The target was a DUF3077 domain-containing protein from Pseudomonas. Its site was a helical surface where acidic side chains lay among hydrophobic ones, and the binder was a 125-residue nanobody that approached it through CDR2 and CDR3.

Target sequence: MSKTTYLTPQQLFEESMRNIARSTSPAEVDRAGNKAMDRFDALLLIGEIDLAQAGDWAMQACHKATDMLLLIREADQRAADGLEI

Starting binder sequence: EVQLVESGGRLVRTGGSLRLSCAASGYTSSTGVMGWFRQAPGKEREVVAAIFLGGGIAWYADSVKGRFTISRDNAKNTVYLQMNSLKPEDTAVYYCARSGGGSYRFFLPGGYDYWGQGTQVTVSS

The predicted pose of the binder on its target:
Amino acid sequence: MSKTTYLTPQQLFEESMRNIARSTSPAEVDRAGNKAMDRFDALLLIGEIDLAQAGDWAMQACHKATDMLLLIREADQRAADGLEI
Amino acid sequence: EVQLVESGGRLVRTGGSLRLSCAASGYTSSTGVMGWFRQAPGKEREVVAAIFLGGGIAWYADSVKGRFTISRDNAKNTVYLQMNSLKPEDTAVYYCARSGGGSYRFFLPGGYDYWGQGTQVTVSS
């Protein structure tokens, strides 16, 4: 059955941010971050958001993805420290 | 294979204007990101501006905000950098770069897969 669910631009933004936030590896962060950027650019192209909003959302997603990479690195270091014993 | 060719770099006076072009050839899609970077002698390559080719999201480094404008002409597979109010500090080799897909790392060289050869911009005092 074909899915016909419509999500608002705000819901799509929130989904994108959740996908970045639940990433547990650098590869997952990269996929989620790049998908977010493509999504915001597409929303701008079809006129669902304006340029100012698209730029703001892109920067928020970029910052969130960078934060997740640092968190994953810190968690990996703690796990490695625990295994040294 | 994507090839990028920059053009338009030359000597201009402080306060002057210049328009750089970056023509892409080979396989190109209507999505992805293109960026302008610059490298002055003895310095690291730094991002100047970037544009997403679908909807046209644009980003600018603080040092050029209000003076430079990035734009695209998808029909010509070309990206432009309009540079106004030029300063001696803008002197550098300018490179264009393109990702093969979306890139949340658009402000870093590592976010790009293809690079042009560069075009020299010199701003005299």
């Amino acid at each position: 059955m074909s899915k016909t669910t419509y999500l608002t631009p705000q819901q799509l933004f929130e989904e994108s941010m959740r996908n970045i936030a639940r990433s547990t590896s650098p590869a997952e962060v990269d996929r989620a971050g790049n998908k977010a950027m493509d999504r915001f650019d597409a929303l701008l192209l079809i006129g669902e958001i304006d340029l100012a909003q698209a730029g703001d959302w892109a920067m928020q997603a970029c910052h969130k993805a960078t934060d997740m990479l640092l968190l994953i690195r810190e968690a990996d270091q703690r796990a490695a420290d625990g295994l040294e014993i | 294979e994507v090839q990028l060719v920059e053009s338009g770099g030359r000597l201009v006076r402080t306060g002057g204007s210049l328009r750089l072009s970056c023509a892409a050839s080979g396989y190109t899609s209507s999505t992805g990101v293109m960026g302008w970077f610059r490298q002055a002698p003895g310095k690291e390559r730094e991002v100047v501006a970037a544009i997403f080719l679908g909807g046209g999201i644009a980003w600018y480094a603080d040092s050029v905000k209000g003076r430079f404008t990035i734009s695209r002409d998808n029909a010509k597979n070309t990206v432009y950098l309009q540079m106004n109010s030029l300063k001696p500090e803008d002197t550098a080799v300018y490179y264009c770069a393109r990702s093969g897909g979306g890139s949340y790392r658009f402000f870093l060289p590592g976010g790009y897969d293809y690079w042009g050869q560069g075009t020299q911009v010199t701003v005299s005092s």

All structures and outcomes were computational predictions, untested by experiment. Numbering was sequential along each chain and followed no antibody scheme. Each round mutated the parent, the best binder so far, and mutations were carried forward only when they improved on it.

## Round 1

The binder was mutated from Y to D at position 104 in CDR3. The tyrosine had packed against target D30, G33, M37 and A65 and hydrogen-bonded to D30, with a backbone hydrogen bond to N34. The mutation was predicted to yield a far looser binder. No reliable pose emerged, probably because a hydrophobic patch lost its covering ring while a negative charge arrived near target D30.

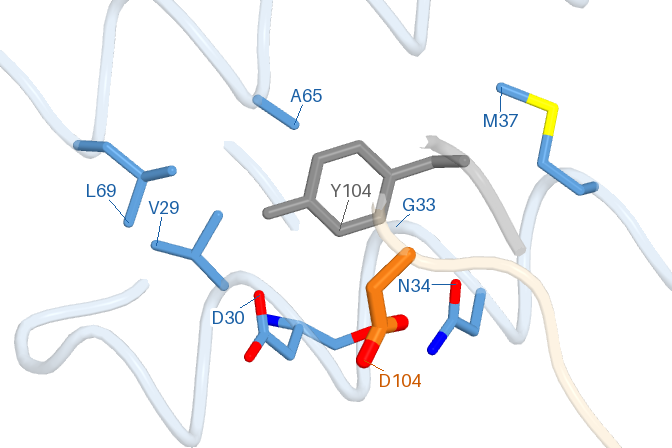
Y to D at position 104, overlaid on the parent's pose, with the old side chain gray, the new one orange and target residues including D30, M37 and A65 blue. The close-ups each come from a single predicted structure, whose polar contacts are dashed; the text follows the consensus of the predictions, so the two can differ.

## Round 2

G to Q at position 55 (CDR2) was paired with G to S at position 102 (CDR3). G55 had made a backbone hydrogen bond to target D41, and G102 had grazed target N34 and D38. Modelling suggested essentially unchanged binding, so the parent stayed.

Q55 kept the bond and lay against target D41, L44 and L45, while S102 hydrogen-bonded to N34 and D38. Binder F106 reached target A58, but binder G56 lost its backbone bond to D41, perhaps offsetting the gains.

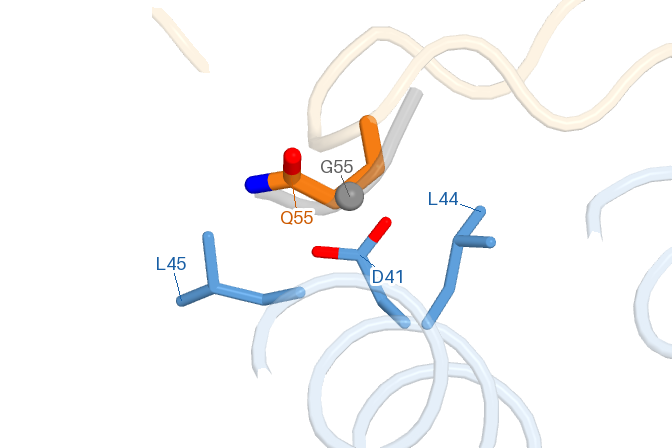
G to Q at position 55, beside target D41, L44 and L45.

## Round 3

G to K at position 55 put a long, positive side chain on the glycine that bonded to target D41. The variant was expected to bind far less avidly than the parent. It could not be placed reliably, suggesting that a charge complementary to D41 did not make up for losing glycine.

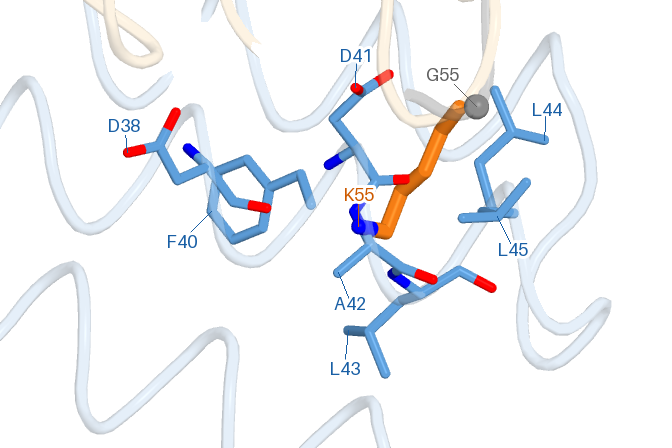
G to K at position 55, overlaid on the parent's pose near target D38, D41 and L45.

## Round 4

Y to T at position 104 came with R to L at position 105. Y104 had covered the patch around target M37, and R105 had formed a salt bridge with target D30. For predicted binding, the pair was highly detrimental. The pose was uncertain, and the smaller, nonaromatic replacements may have left the patch poorly filled.

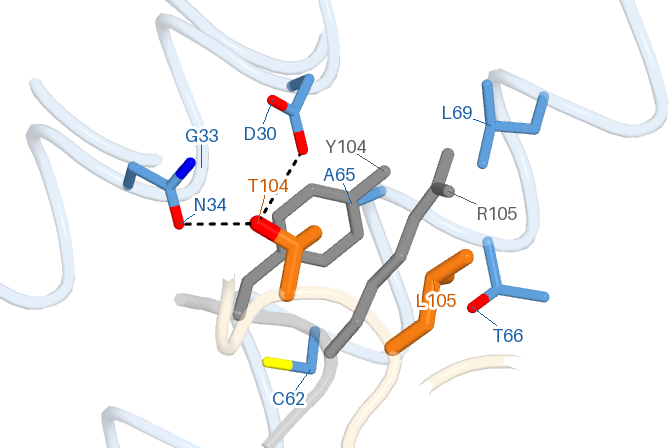
Y to T at position 104 and R to L at position 105, near target D30, N34 and A65.

## Round 5

G to N at position 55 added a short amide where the backbone had bonded to target D41. The modelled interaction suffered severely. No dependable pose was found. The loop may have relied on backbone angles easiest for glycine, although that left the tolerance of glutamine in round 2 unexplained.

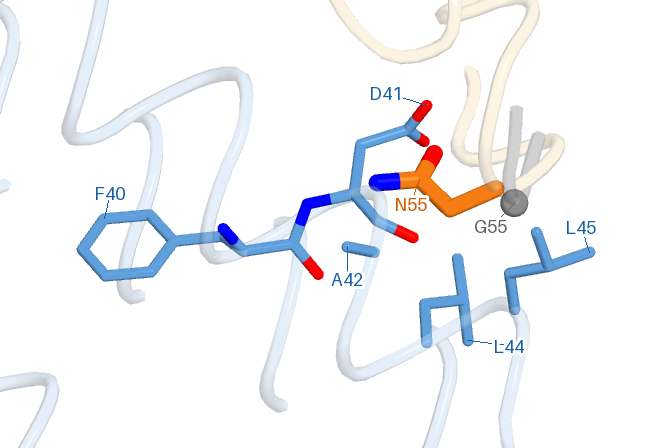
G to N at position 55, overlaid on the parent's pose near target D41, L44 and L45.

## Round 6

G to L at position 54 and G to S at position 55 replaced two CDR2 glycines with backbone bonds to target D41. With both in place, the binder was predicted to underperform the parent. Its placement was unresolved, possibly because the loop had less freedom to fit around D41.

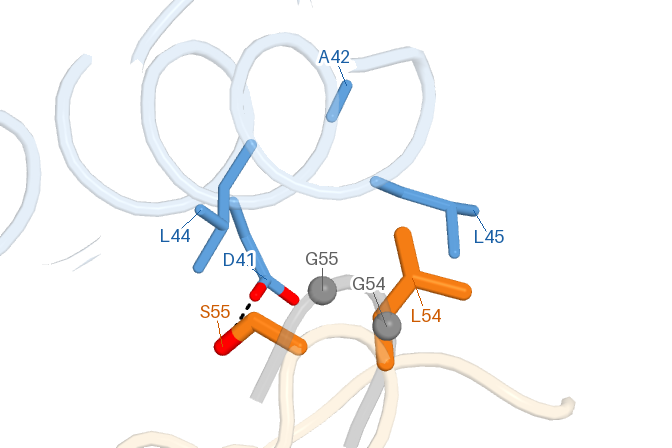
G to L at position 54 and G to S at position 55, beside target D41, A42 and L45.

## Round 7

G to F at position 55 accompanied I to L at position 57, also in CDR2. G55 had bonded to target D41, and I57 had rested against target F40, D41, L44 and A54. The mutations were predicted to yield a looser binder. Without a trustworthy pose, the added bulk at one position and the altered branching at the other remained equally plausible causes.

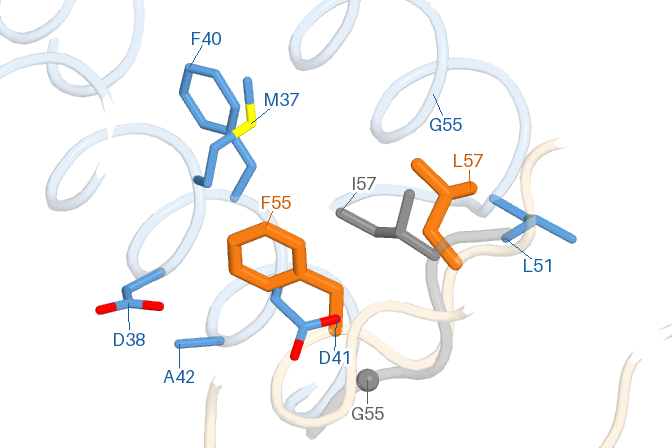
G to F at position 55 and I to L at position 57, overlaid on the parent's pose near target F40 and D41.

## Round 8

I to D at position 57 exchanged the hydrocarbon touching target F40, D41, L44 and A54 for a carboxylate. Modelling suggested much poorer binding. No convincing pose remained. Aspartate was presumably costly to bury among nonpolar residues and may have repelled target D41.

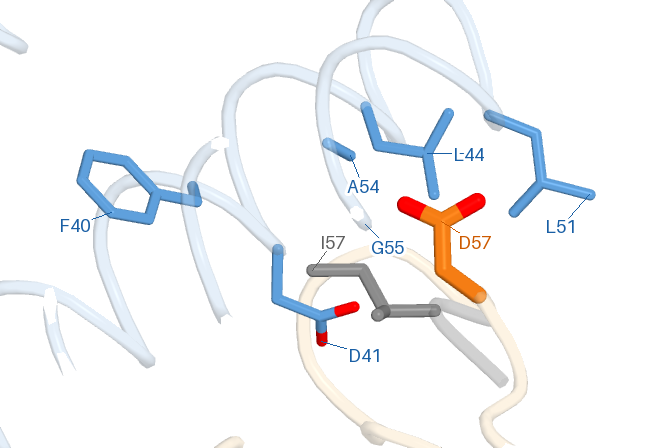
I to D at position 57, overlaid on the parent's pose near target F40, D41, L44 and A54.

## Round 9

G to P at position 54 joined I to D at position 57, altering one residue that bonded to target D41 and another that packed beside it. The variant was expected to bind far less avidly than the parent. Its pose was indeterminate. Proline restricts the backbone and lacks an amide hydrogen, but the aspartate alone had already caused a large loss.

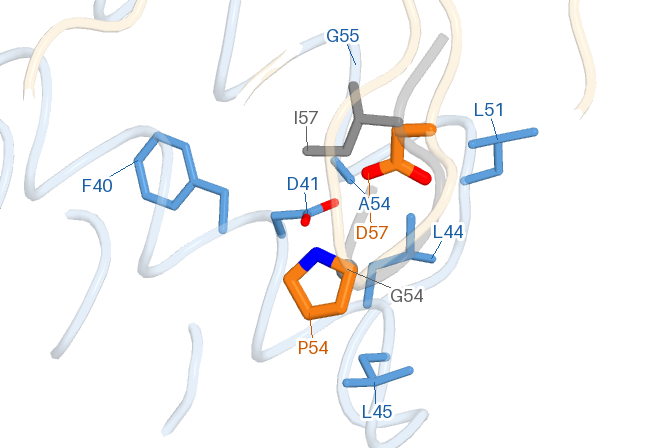
G to P at position 54 and I to D at position 57, overlaid on the parent's pose near target F40, D41 and L45.

## Round 10

G to S at position 54 and G to D at position 55 again changed two glycines bonded to target D41. In terms of computed binding, the combination was strongly detrimental. No pose could be assigned with confidence. Repulsion between binder D55 and target D41 was plausible, though neither mutation was tested alone.

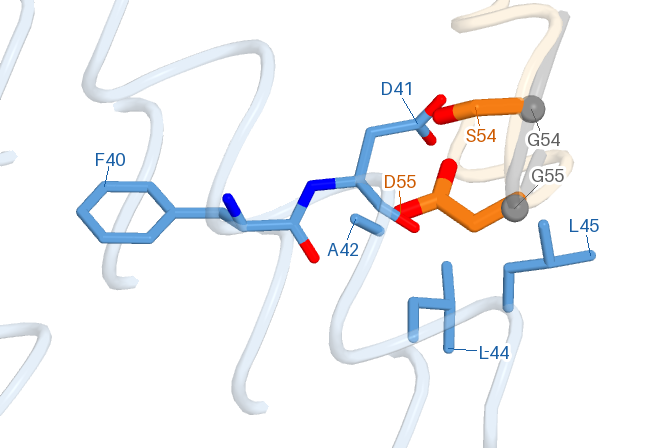
G to S at position 54 and G to D at position 55, overlaid on the parent's pose near target D41 and L44.

## Round 11

G to Y at position 54 placed an aromatic ring on a residue whose contact had been a backbone bond to target D41. The predicted interaction benefited, and the variant became the parent. Y54 kept that bond and packed against target A42 and L45, apparently adding nonpolar contact without disturbing the loop's hold on D41.

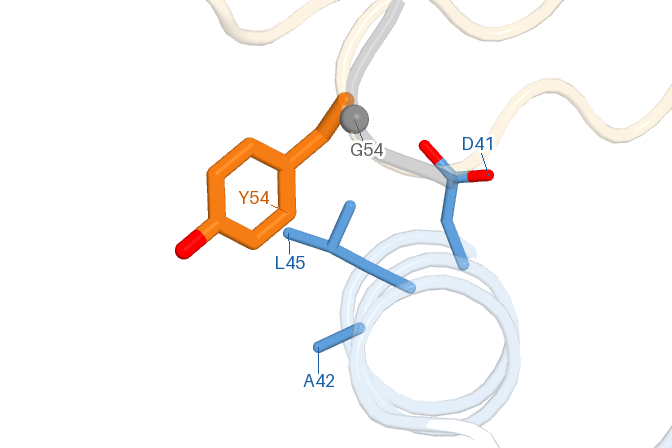
G to Y at position 54, beside target D41, A42 and L45.

## Round 12

S to R at position 99 and G to A at position 111 changed two CDR3 residues that had lacked persistent target contact. With both in place, the binder was predicted to outbind the parent, and both were carried forward.

R99 only brushed target N34, A111 made no lasting contact, and binder G102 lost a backbone bond that it had made to N34 in the parent. These contacts did not explain the gain.

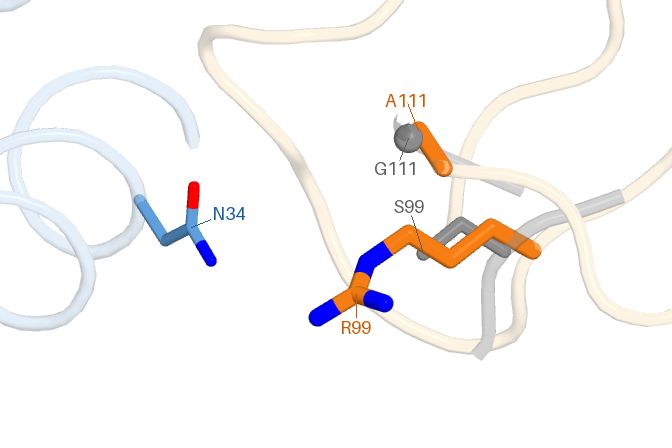
S to R at position 99 and G to A at position 111, with target N34.

## Round 13

Y to D at position 104 was combined with R to F at position 105. In this parent, Y104 had contacted target V29, D30, G33, N34, M37, C62, A65 and L69, while R105 had paired with D30. The mutations were predicted to yield a tighter binder, which became the parent.

The pose shifted, and F105 settled against target D30, G33, N34, M37, C62 and A65. D104 kept the backbone bond to N34 but sat near the like charge of D30. Binder S103 and F106 gained backbone bonds to N34, and binder R99 formed a salt bridge with target D38. Binder Y54 lost contact with target A42, and binder G102 lost a backbone bond to D38.

The phenylalanine seemed to take over the patch vacated by tyrosine, which could explain why D104 was tolerated here but not in round 1. The parents also differed, however, and F105 was never tested alone.

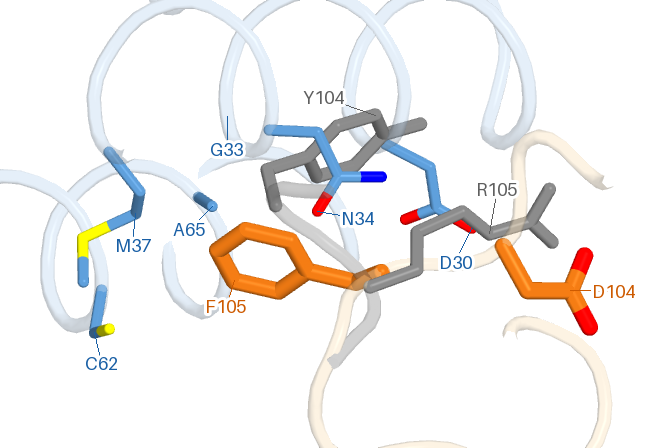
Y to D at position 104 and R to F at position 105, with the old binder overlaid on the new pose near target D30, N34, M37 and C62.

## Round 14

F to Y at position 52 (CDR2) came with D to V at position 104. F52 had packed against target M37 and D41, and D104 had bonded to target N34 near D30. Modelling suggested far poorer binding, and the parent was retained.

Y52 kept the same contacts. In a shifted pose, V104 met target G33, M37, A61, C62 and A65, and binder F105 moved from target D30 toward V29 and L69. The binder lost its R99 salt bridge to D38 and its S103 bond to N34. Valine may have competed with F105 for the patch, although a cost from the new hydroxyl could not be excluded.

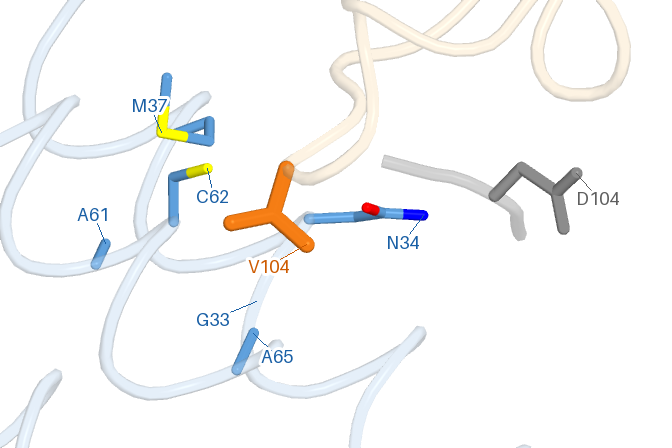
D to V at position 104, with the old binder overlaid on the new pose near target M37, A61, C62 and A65.

## Round 15

F to R at position 52 was paired with Y to S at position 54. F52 had lain against target M37 and D41, and Y54 had made a backbone bond to D41. The variant was expected to bind much less avidly than the parent.

R52 formed salt bridges with target D38 and D41, and it packed against and hydrogen-bonded to M37. As the pose shifted, binder W59 and F105 gained packing, but S54 disengaged and binder G55, G56 and I57 lost their backbone bonds to D41. The new charge pairs apparently could not replace that network.

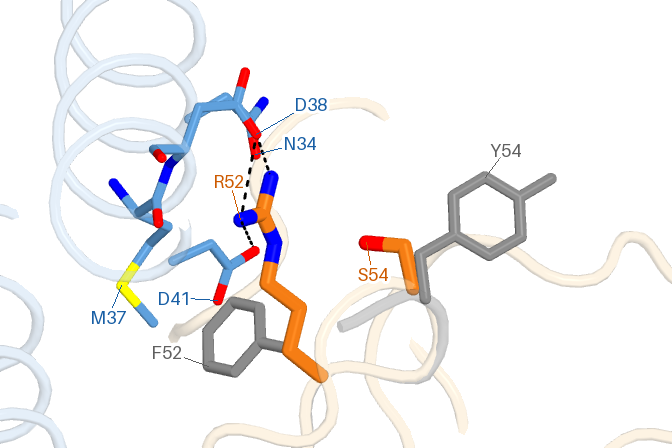
F to R at position 52 and Y to S at position 54, with the old binder overlaid on the new pose near target M37, D38 and D41.

## Round 16

F to R at position 52 was made alone, replacing the ring against target M37 and D41. For predicted binding, it was severely detrimental. No reliable pose resulted even with Y54 retained, suggesting that this position needed nonpolar packing despite the nearby acids.

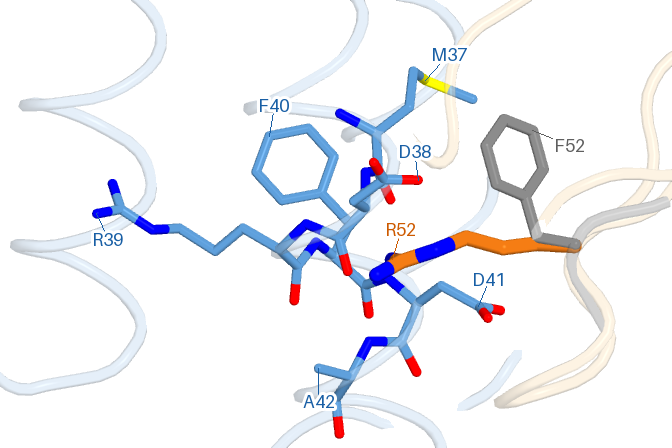
F to R at position 52, overlaid on the parent's pose near target M37, D38 and D41.

## Round 17

F to R at position 52 was combined with I to R at position 57. Between them, the old residues had covered target M37, F40, D41 and A54. The computed interaction suffered greatly, and the parent stayed. The variant could not be positioned with confidence, probably because two hydrophobic supports had become flexible, charged side chains.

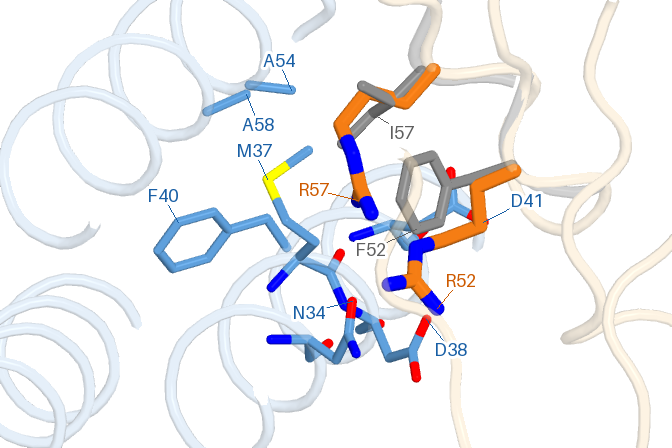
F to R at position 52 and I to R at position 57, overlaid on the parent's pose near target M37, F40, D41 and A54.

## Final design and site preferences

The best design came from round 13 and was predicted to bind far better than the start. It carried G to Y at position 54, S to R at position 99, Y to D at position 104, R to F at position 105 and G to A at position 111. Its interface was modelled with confidence.

Final binder sequence: EVQLVESGGRLVRTGGSLRLSCAASGYTSSTGVMGWFRQAPGKEREVVAAIFLYGGIAWYADSVKGRFTISRDNAKNTVYLQMNSLKPEDTAVYYCARRGGGSDFFFLPGAYDYWGQGTQVTVSS

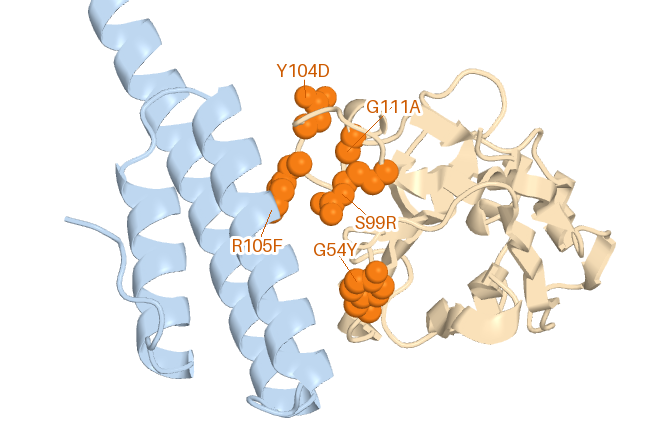
The final complex, with the target pale blue, the binder pale orange and side chains differing from the start shown as orange spheres.

In CDR2, the predictions favored backbone hydrogen bonds from binder positions 54 to 57 to target D41, flanked by hydrophobic side chains: F52 against target M37, and I57 against target F40 and A54. Tyrosine suited position 54, whereas glycine was the safest choice at 55, where only glutamine, paired with S102, matched it.

In CDR3, they favored an aromatic ring over target G33, M37, C62 and A65, supplied by binder Y104 or, in the best design, F105. Backbone bonds from positions 103, 104 and 106 to target N34 and a salt bridge from binder R99 to target D38 completed that arrangement. They disfavored leaving the patch without a ring, introducing Y52 and V104 together, and placing charges at binder positions 52, 55 or 57, even positive ones facing this acidic site.